How do you grip a surface that is both charged and greasy? This site on a ubiquitin-like domain-containing protein from Lolium multiflorum mixes arginines and a lysine with tryptophan and leucine. An antibody Fv has to cover the nonpolar groups while compensating the charged ones for any water it displaces. Every structure and effect on binding described here is computed by a structure prediction model, not measured.

The target: MSDRQRVKEEADDGLITIKVQDTDRFRVSYTMRKTDRLQALIDFYYARKPSVTRGSGRFLVDGARMQGWKTPADFNMEDGDEVDVFTDLVGGGGSTTACSMPEQPE

The starting Fv: VH: QVQLVESGGGVVKPGGSLRVSCVVSGFTFSRYDMHWVRQAPGKGLEWVSSIDSFRGIINYAESVKGRFTISRDNAKNSLYLQMNSLRAEDTAVYYCARIDGEYGGLEQLDPWGQGTLVTVSS VL: QAVVTQPPSVSGAPGQRVIISCTGSGSNLGASSPVHWYQQLPGTAPKLLIYGDDERPSGVPDRFSGSKSGTSASLAITGLQAEDEADYYCQSPVDDNVTVFGGGTKLTVL

Folding the sequences together gives this model.
Amino acid sequence: MSDRQRVKEEADDGLITIKVQDTDRFRVSYTMRKTDRLQALIDFYYARKPSVTRGSGRFLVDGARMQGWKTPADFNMEDGDEVDVFTDLVGGGGSTTACSMPEQPE
Amino acid sequence: QVQLVESGGGVVKPGGSLRVSCVVSGFTFSRYDMHWVRQAPGKGLEWVSSIDSFRGIINYAESVKGRFTISRDNAKNSLYLQMNSLRAEDTAVYYCARIDGEYGGLEQLDPWGQGTLVTVSS
Amino acid sequence: QAVVTQPPSVSGAPGQRVIISCTGSGSNLGASSPVHWYQQLPGTAPKLLIYGDDERPSGVPDRFSGSKSGTSASLAITGLQAEDEADYYCQSPVDDNVTVFGGGTKLTVL
């Protein structure tokens, strides 16, 4: 009975789905390996929202700044974790009051 | 269009102080991380210091820590490097350089200023 | 401490191909660490030439190319021209807004 079970602990395949959300209520999901550069997620965001100037966004993981050369593993990210994007599209085209952006890191 | 212009270089004696400045234009300065990089005459590039645009986090090369102070004034589009307790080995051209946000968070430097020469000599 | 190493000089005749290496010690140039390349013409500031291992900024001729494998990165220049005579530096971040440059490579065009 027990010796026929082929159950092995699965190798961590490293794939996670990350929820990306910005201050303009835009939301997308991106699936990537935990060992790949987060630059791929950054490029994906800009491709999906061409109204935002490339390079103008600030990407945060749990309030910490996310560098594109780092990986999800570097930030201990897991499936379903979130990335917040702060962009200047709102600031460039119209006024957004500071009190509508609670919990902004300073 | 995008420009970084250093100034404030000159000749100082060992132990002296000098402040170099970098005035920027053609981009929203407050959104960009900034670096100082220096080059001694006939030598290679040496990273000196950085200041980020988000929380003002500052880093220094070990060779300058405790003697140099980086700062920025976003209202004046200006980056500064205050250099105290100067030594002969601090003699270099000092460049300011911008982290290029367009290429994402890979931390390449583009553009660079023209540099300003600091000479530490008795 | 993070160290990246370049040969001090390389040379080639016009039209030839040259390669400039950038090698990290230990894990300095790991799988995710990007390498950037700068050209410094005599008497001028450095200019970004290649970023993110192999990406070419607008305005850089396609005869300049980059690659990275393991702890080693390379800049290749094909169709060598006299105007390519310059110093070349590799650079890689070691932490957020902390970076290291290679010692530089002087390219001489015969």
């Amino acid at each position: 009975m027990s010796d026929r079970q082929r159950v092995k602990e699965e190798a961590d395949d490293g794939l996670i789905t990350i929820k990306v959300q910005d201050t303009d209520r835009f939301r997308v999901s991106y699936t990537m390996r935990k060992t790949d550069r987060l630059q791929a997620l950054i490029d994906f965001y800009y491709a999906r929202k061409p109204s935002v100037t490339r390079g103008s966004g600030r990407f945060l993981v749990d309030g910490a700044r996310m560098q594109g050369w780092k990986t999800p593993a570097d930030f201990n990210m897991e499936d379903g974790d979130e990335v917040d994007v702060f962009t200047d599209l709102v600031g460039g085209g119209g006024s957004t009051t500071a009190c509508s952006m609670p919990e902004q890191p300073e | 269009q995008v420009q970084l212009v250093e100034s404030g270089g000159g000749v100082v004696k060992p132990g002296g102080s000098l402040r170099v400045s970098c005035v920027v234009s053609g981009f929203t300065f407050s959104r960009y991380d900034m670096h100082w990089v220096r080059q001694a005459p006939g030598k290679g590039l040496e990273w000196v210091s950085s200041i980020d645009s988000f929380r003002g986090i500052i880093n220094y090369a070990e060779s300058v820590k405790g003697r140099f102070t980086i700062s920025r004034d976003n209202a004046k589009n200006s980056l500064y490097l205050q250099m105290n307790s100067l030594r002969a080995e601090d003699t270099a051209v000092y460049y300011c350089a911008r982290i290029d946000g367009e290429y994402g968070g890979l931390e390449q430097l583009d553009p660079w200023g023209q540099g300003t020469l600091v000479t530490v000599s008795s | 401490q993070a160290v990246v190493t370049q040969p001090p000089s390389v040379s080639g005749a016009p039209g030839q191909r040259v390669i400039i290496s950038c090698t990290g010690s230990g894990s300095n140039l790991g799988a995710s660490s990007p390498v950037h390349w700068y050209q410094q013409l005599p008497g001028t500031a450095p200019k970004l030439l290649i970023y993110g291992d192999d990406e070419r900024p607008s305005g850089v001729p396609d005869r300049f190319s980059g690659s990275k494998s393991g702890t080693s990165a390379s800049l290749a220049i094909t169709g060598l021209q006299a105007e390519d005579e310059a110093d070349y530096y590799c650079q890689s971040p070691v932490d957020d807004n902390v970076t290291v440059f290679g010692g530089g490579t002087k390219l001489t065009v015969l």

Numbering runs sequentially along each chain. At the start, heavy-chain D33 and light-chain D96 pair with target R65, heavy-chain F54 rests on target R58 and L60, and both chains surround target W69. A script makes each candidate by changing the incumbent, the best design so far.

## Heavy-chain L106W

What happens when heavy-chain L106, which lies against target W69 in CDR-H3, becomes tryptophan? Predicted affinity increases, and this candidate becomes the incumbent. The new ring still meets W69 and also reaches target R37 and Q39, probably because a broad, flat indole covers surface that leucine cannot.

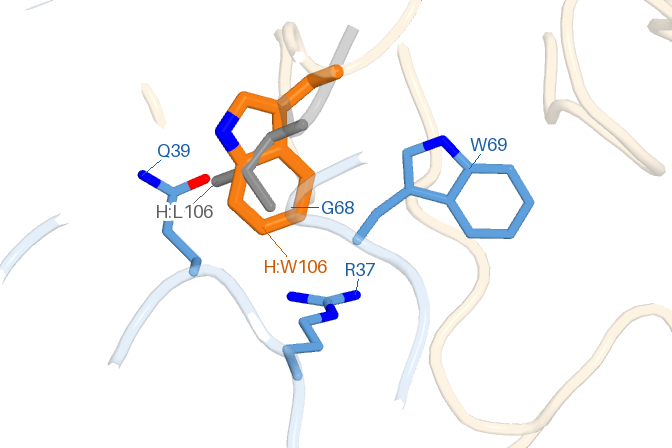
Heavy-chain L106W, with the old side chain in gray, the new one in orange, and target R37, Q39, G68 and W69 in blue. Each close-up shows one of several predicted models, with close polar atoms joined by dashes; the description keeps to bonds found in a majority of the models.

## Light-chain V94I

Light-chain V94 only grazes target W69, so what does the extra carbon of V94I do? It lowers predicted affinity. Isoleucine makes the same marginal contact, which leaves the loss unexplained.

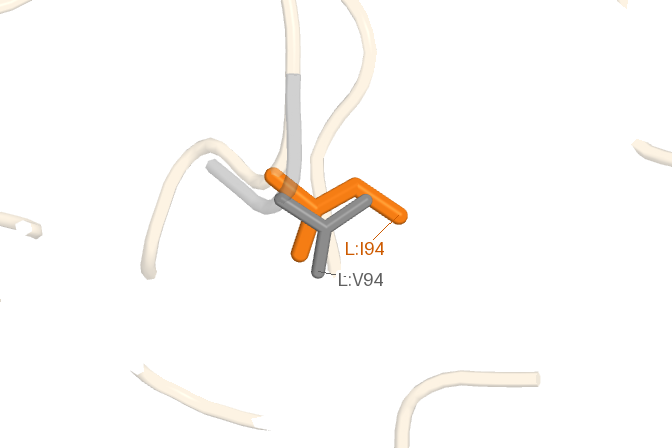
Light-chain V94I, with no target residue near enough to show.

## Heavy-chain D33S

Can serine stand in for heavy-chain D33, which forms a salt bridge with target R65? Predicted affinity decreases. Serine finds no lasting contact, and the pose shifts. Heavy-chain E107 picks up R65, but apparently does not make up for the original pairing.

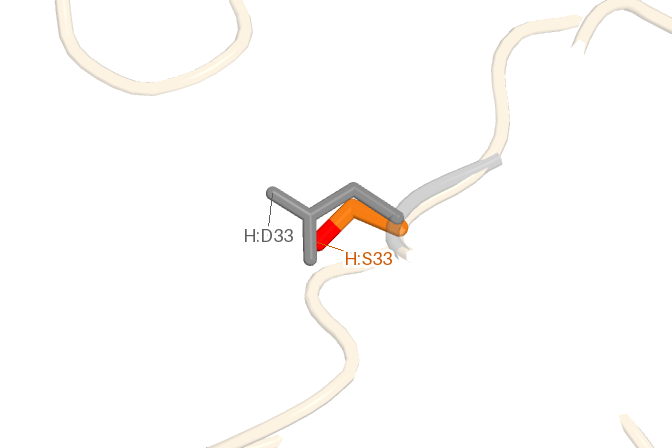
Heavy-chain D33S, with the old binder overlaid on the new pose and no target residue in range.

## Charged residues in four loops

Heavy-chain R31 and light-chain D95 pair with target D88 and K70, respectively. Heavy-chain E102 brushes target G55 and S56, and light-chain S33 brushes target R37 and W69. How do heavy-chain R31L and E102T fare with light-chain S33N and D95S?

Together they decrease predicted affinity. Both new heavy-chain residues meet target T97 and the asparagine leans on target W69, but the original salt bridges vanish. That may be the cost, although light-chain D96 takes over K70.

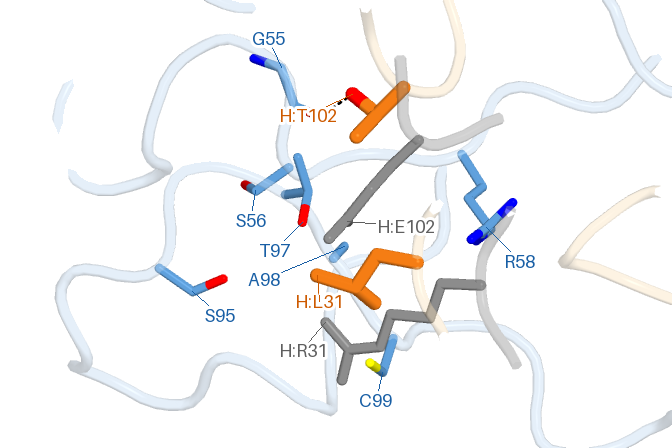
Heavy-chain E102T and R31L near target G55, S56, R58 and T97.

## Charges in CDR-H3 and the light chain

What about heavy-chain G104R and E107K with light-chain S32E and D95T? In that order, the old residues skim target R65 and Q67, hydrogen-bond to W69, bond to R37 through the backbone, and pair with K70.

Predicted affinity falls sharply, and the model cannot place the binder reliably. Adding positive charge to CDR-H3 opposite a basic surface is one plausible cause.

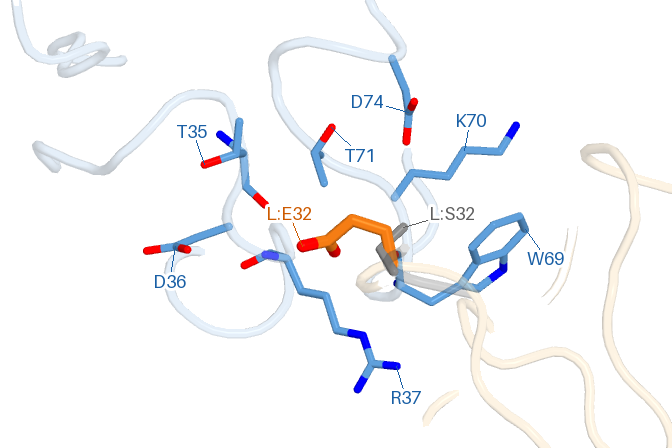
Light-chain S32E, overlaid on the earlier pose, near target D36, R37, W69, K70 and D74.

## Heavy-chain R31D, light-chain P34Q

Heavy-chain R31 pairs with target D88, and light-chain P34 sits against target W69. What if they become aspartate and glutamine? The result is a large decrease in predicted affinity, with no trustworthy pose. Aspartate might repel D88, and losing proline might loosen CDR-L1, but the effects cannot be separated.

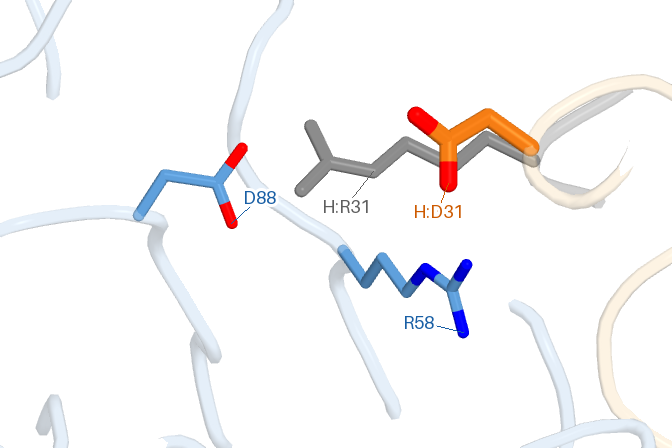
Heavy-chain R31D, overlaid on the earlier pose, beside target R58 and D88.

## Light-chain D53Y

Light-chain D53 makes a salt bridge with target R37; how does tyrosine compare? Predicted affinity goes down. In a shifted pose, tyrosine lies along R37 and hydrogen-bonds to it, suggesting that these contacts are worth less here than an opposite charge.

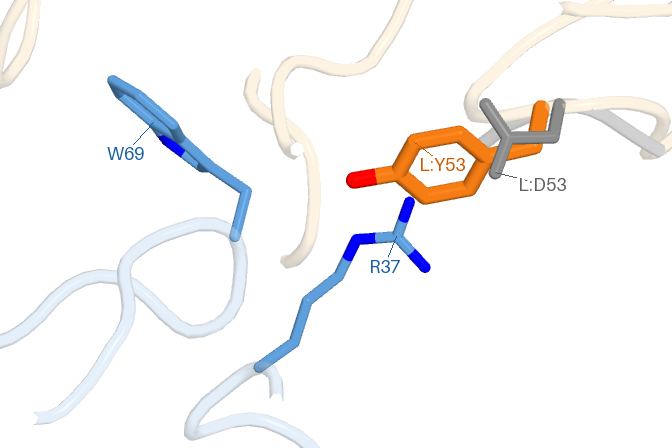
Light-chain D53Y with target R37 and W69.

## Lysines and rings

Heavy-chain R55 hydrogen-bonds to the backbone of target G63, and heavy-chain Y103 rests on target R58. Light-chain S32 and P34 contact target R37 and W69. What follows from heavy-chain R55K and Y103H plus light-chain S32K and P34F?

Predicted affinity decreases steeply. The light-chain lysine reaches target D74, but both new heavy-chain residues hardly touch the target, and light-chain D53 loses R37 as the pose moves. The losses seem to outweigh the new pairing.

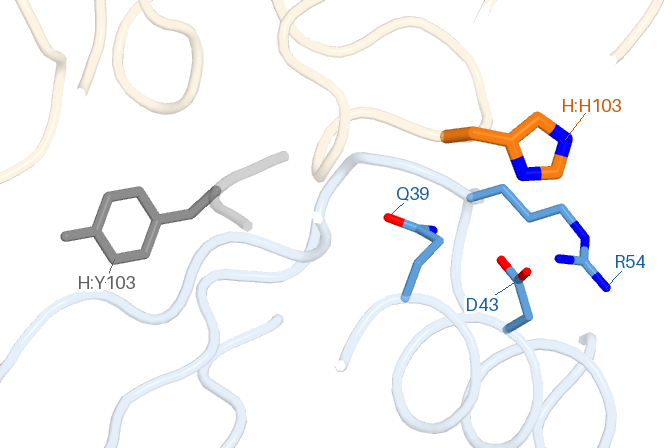
Heavy-chain Y103H near target Q39, D43 and R54, with the old binder overlaid on the new pose.

## Heavy-chain R55L

How much does the hydrogen bond from heavy-chain R55 to target G63 matter? With R55L, predicted affinity is essentially unchanged, and the incumbent stays. Leucine settles against target R65, and the shifted pose brings heavy-chain F54 onto target F86, perhaps offsetting the lost bond.

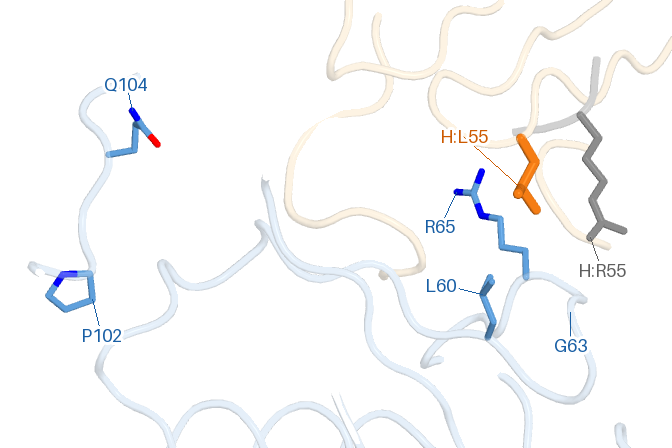
Heavy-chain R55L with target L60, G63 and R65.

## Heavy-chain W106L, light-chain P34V

Heavy-chain W106 spans target R37, Q39 and W69, and light-chain P34 also meets W69. Can leucine and valine share that work? Predicted affinity decreases. Between them they still touch those residues, but the pose shifts and light-chain hydrogen bonds to target R37 and Q67 disappear. This fits the earlier preference for tryptophan, though valine may contribute.

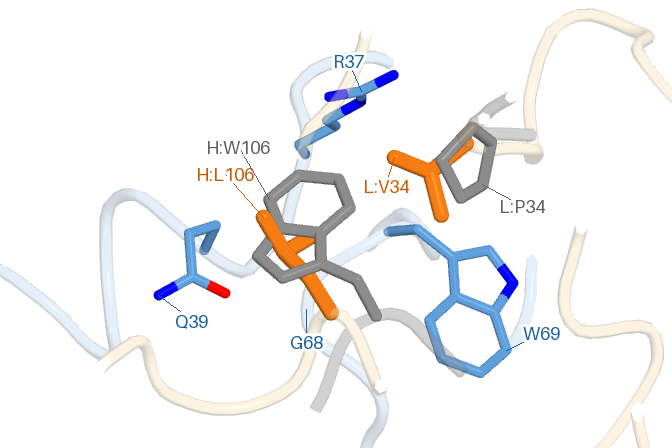
Heavy-chain W106L and light-chain P34V with target R37, Q39, G68 and W69.

## Exchanging glycines

Heavy-chain G104 and G105 lightly touch the target loop around Q67, while light-chain S32 and D96 hydrogen-bond to target R37 and Q67. What do heavy-chain G104L and G105L do alongside light-chain S32G and D96N?

They greatly reduce predicted affinity. Heavy-chain L105 reaches target I42, but L104 only skims target R65, and the asparagine lies against Q67 without the hydrogen bond. Lost polar contact or restricted loop geometry could be responsible.

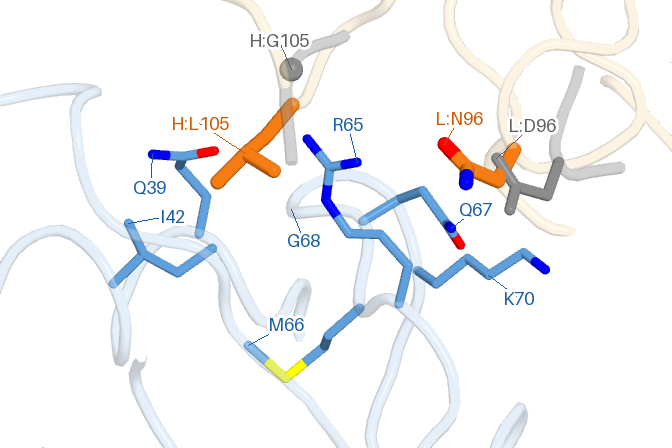
Light-chain D96N and heavy-chain G105L with target Q39, I42, R65 and Q67.

## Heavy-chain G104Y and Q108L

Heavy-chain G104 grazes target R65 and Q67, and heavy-chain Q108 has no stable contact. What if they become tyrosine and leucine? Predicted affinity rises, and both changes enter the incumbent.

In a shifted pose, tyrosine nestles against target R58, F59, R65 and M66, hydrogen-bonds to R65, and bonds backbone to backbone with target G68. A ring with a polar tip suits such mixed surroundings, making it the likelier contributor. Leucine stays off the target, although an indirect effect is possible.

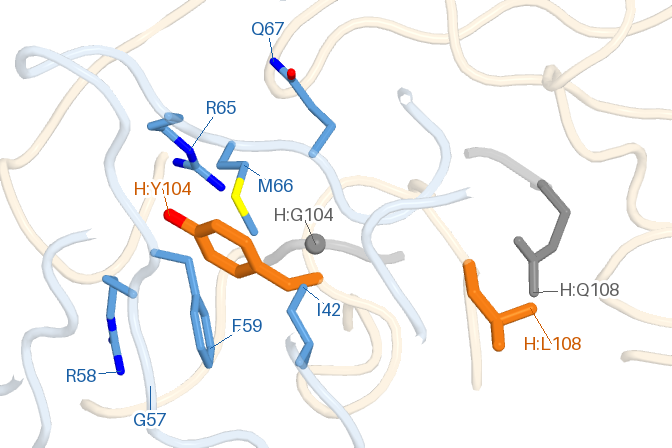
Heavy-chain G104Y and Q108L with target I42, R58, F59, R65 and M66.

## Light-chain G30K

Light-chain G30 has no steady partner, so what does a long lysine do there? Predicted affinity stays about level, and the change is not kept. Lysine forms a salt bridge with target D74, but the pose shifts and light-chain S32 loses a hydrogen bond to target W69, possibly an even trade.

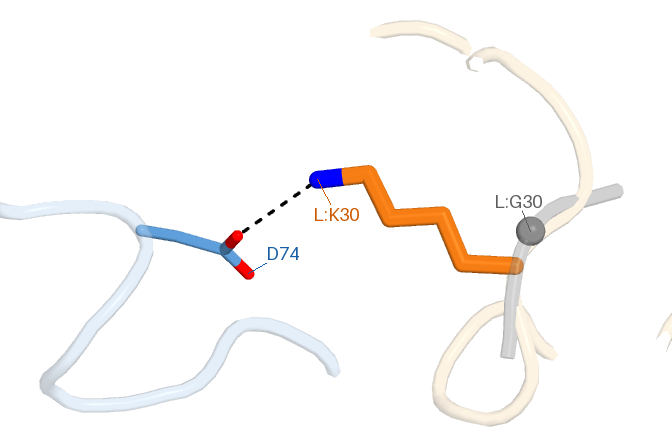
Light-chain G30K beside target D74.

## CDR-H3, CDR-L1 and CDR-L3 together

What if light-chain G30K comes with light-chain N97G and heavy-chain I99T and Y103K? Heavy-chain Y103 now rests on target Q39, light-chain N97 brushes target R65, and the other two lack steady contacts.

Predicted affinity increases, and all four changes carry forward. Light-chain K30 pairs with target D74, heavy-chain K103 keeps the Q39 contact, and heavy-chain Y104 gains target I42. The threonine and glycine have no steady partners. Since G30K alone made little difference, the gain probably depends on its companions, perhaps through loop shape.

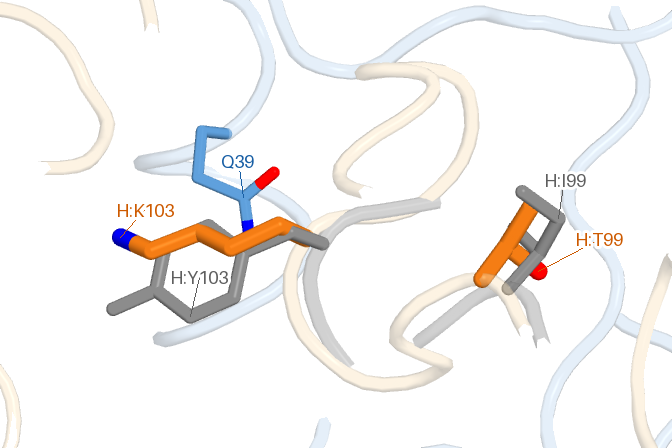
Heavy-chain Y103K and I99T with target Q39.

## Heavy-chain R31K, light-chain D96T

Heavy-chain R31 now lies on target S56, while light-chain D96 pairs with target R65 and touches Q67. Will lysine and threonine serve? Predicted affinity drops. Lysine only grazes target D88, and threonine hydrogen-bonds to Q67. Heavy-chain D33 also loses R65 as the pose moves, so poorer charge pairing at that arginine is a likely cause.

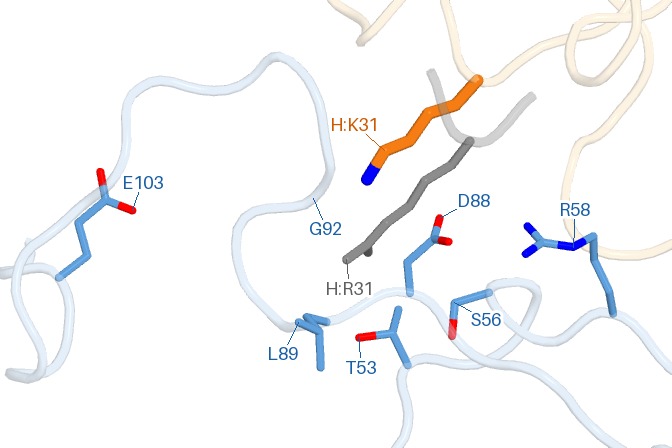
Heavy-chain R31K with target S56, R58 and D88.

## Heavy-chain F54L and G101L

Heavy-chain F54 covers target R58, L60 and F86, whereas heavy-chain G101 scarcely meets target G55. How does leucine do at both positions? Predicted affinity decreases markedly. In a shifted pose, heavy-chain L54 touches target R58 and R65 but leaves L60 and F86, and heavy-chain L101 finds no partner. Either lost aromatic packing or lost glycine flexibility could explain it.

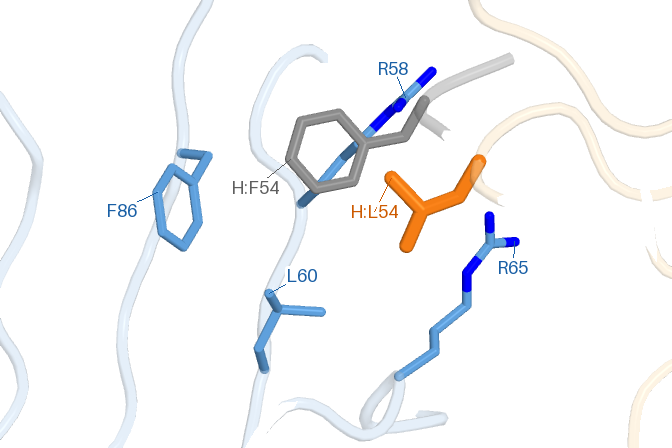
Heavy-chain F54L with target R58, L60, R65 and F86.

## Polar residues and a glycine

Heavy-chain D33 pairs with target R65, heavy-chain F54 and Y104 cover the target strand around F59, and light-chain S32 bonds to target R37. What comes of heavy-chain D33Q, F54H and Y104E with light-chain S32G?

Predicted affinity ends up far lower. Glutamate pairs with R65 and glycine keeps the backbone bond, but glutamine loses contact and histidine merely skims target R58. A new salt bridge apparently cannot replace the old one plus the aromatic packing.

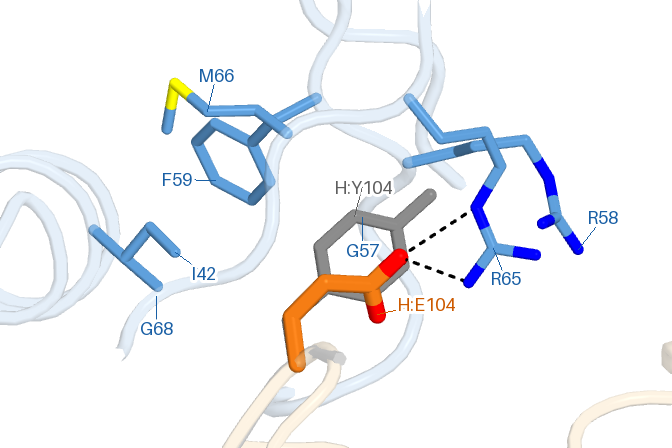
Heavy-chain Y104E with target I42, R58, F59, R65, M66 and G68.

## What the predictions favor

The best design carries heavy-chain I99T, Y103K, G104Y, L106W and Q108L with light-chain G30K and N97G. Its predicted affinity is far above that of the start, and its interface is modelled with confidence.

Its sequence: VH: QVQLVESGGGVVKPGGSLRVSCVVSGFTFSRYDMHWVRQAPGKGLEWVSSIDSFRGIINYAESVKGRFTISRDNAKNSLYLQMNSLRAEDTAVYYCARTDGEKYGWELLDPWGQGTLVTVSS VL: QAVVTQPPSVSGAPGQRVIISCTGSGSNLKASSPVHWYQQLPGTAPKLLIYGDDERPSGVPDRFSGSKSGTSASLAITGLQAEDEADYYCQSPVDDGVTVFGGGTKLTVL

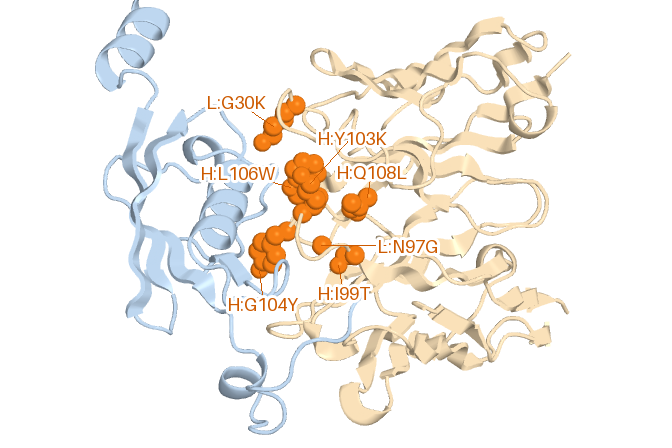
The final complex, with the target in pale blue, the binder in pale orange, and side chains that differ from the start as orange spheres.

The predictions favor aromatic side chains at the heart of the interface: heavy-chain W106 across target R37, Q39 and W69, heavy-chain Y104 against target I42, R58, F59 and M66, and heavy-chain F54 on target R58, L60 and F86. Only the tryptophan's benefit is isolated by a single change.

Around them, the predictions favor acids facing the target's bases. Heavy-chain D33 and D52 and light-chain D96 surround target R65, while light-chain D53 and D95 meet target R37 and K70. Light-chain prolines P34 and P93 add packing against target W69. There is more latitude at heavy-chain position 55, which tolerates leucine, and light-chain position 30, which takes glycine or lysine.

Avoid neutralizing the acids, with the clearest evidence at heavy-chain D33 and light-chain D53, and avoid trading those central rings for smaller or charged side chains. Be cautious with light-chain P34 and heavy-chain G101 and G105 too: every candidate replacing one lowers predicted affinity, though always alongside other changes.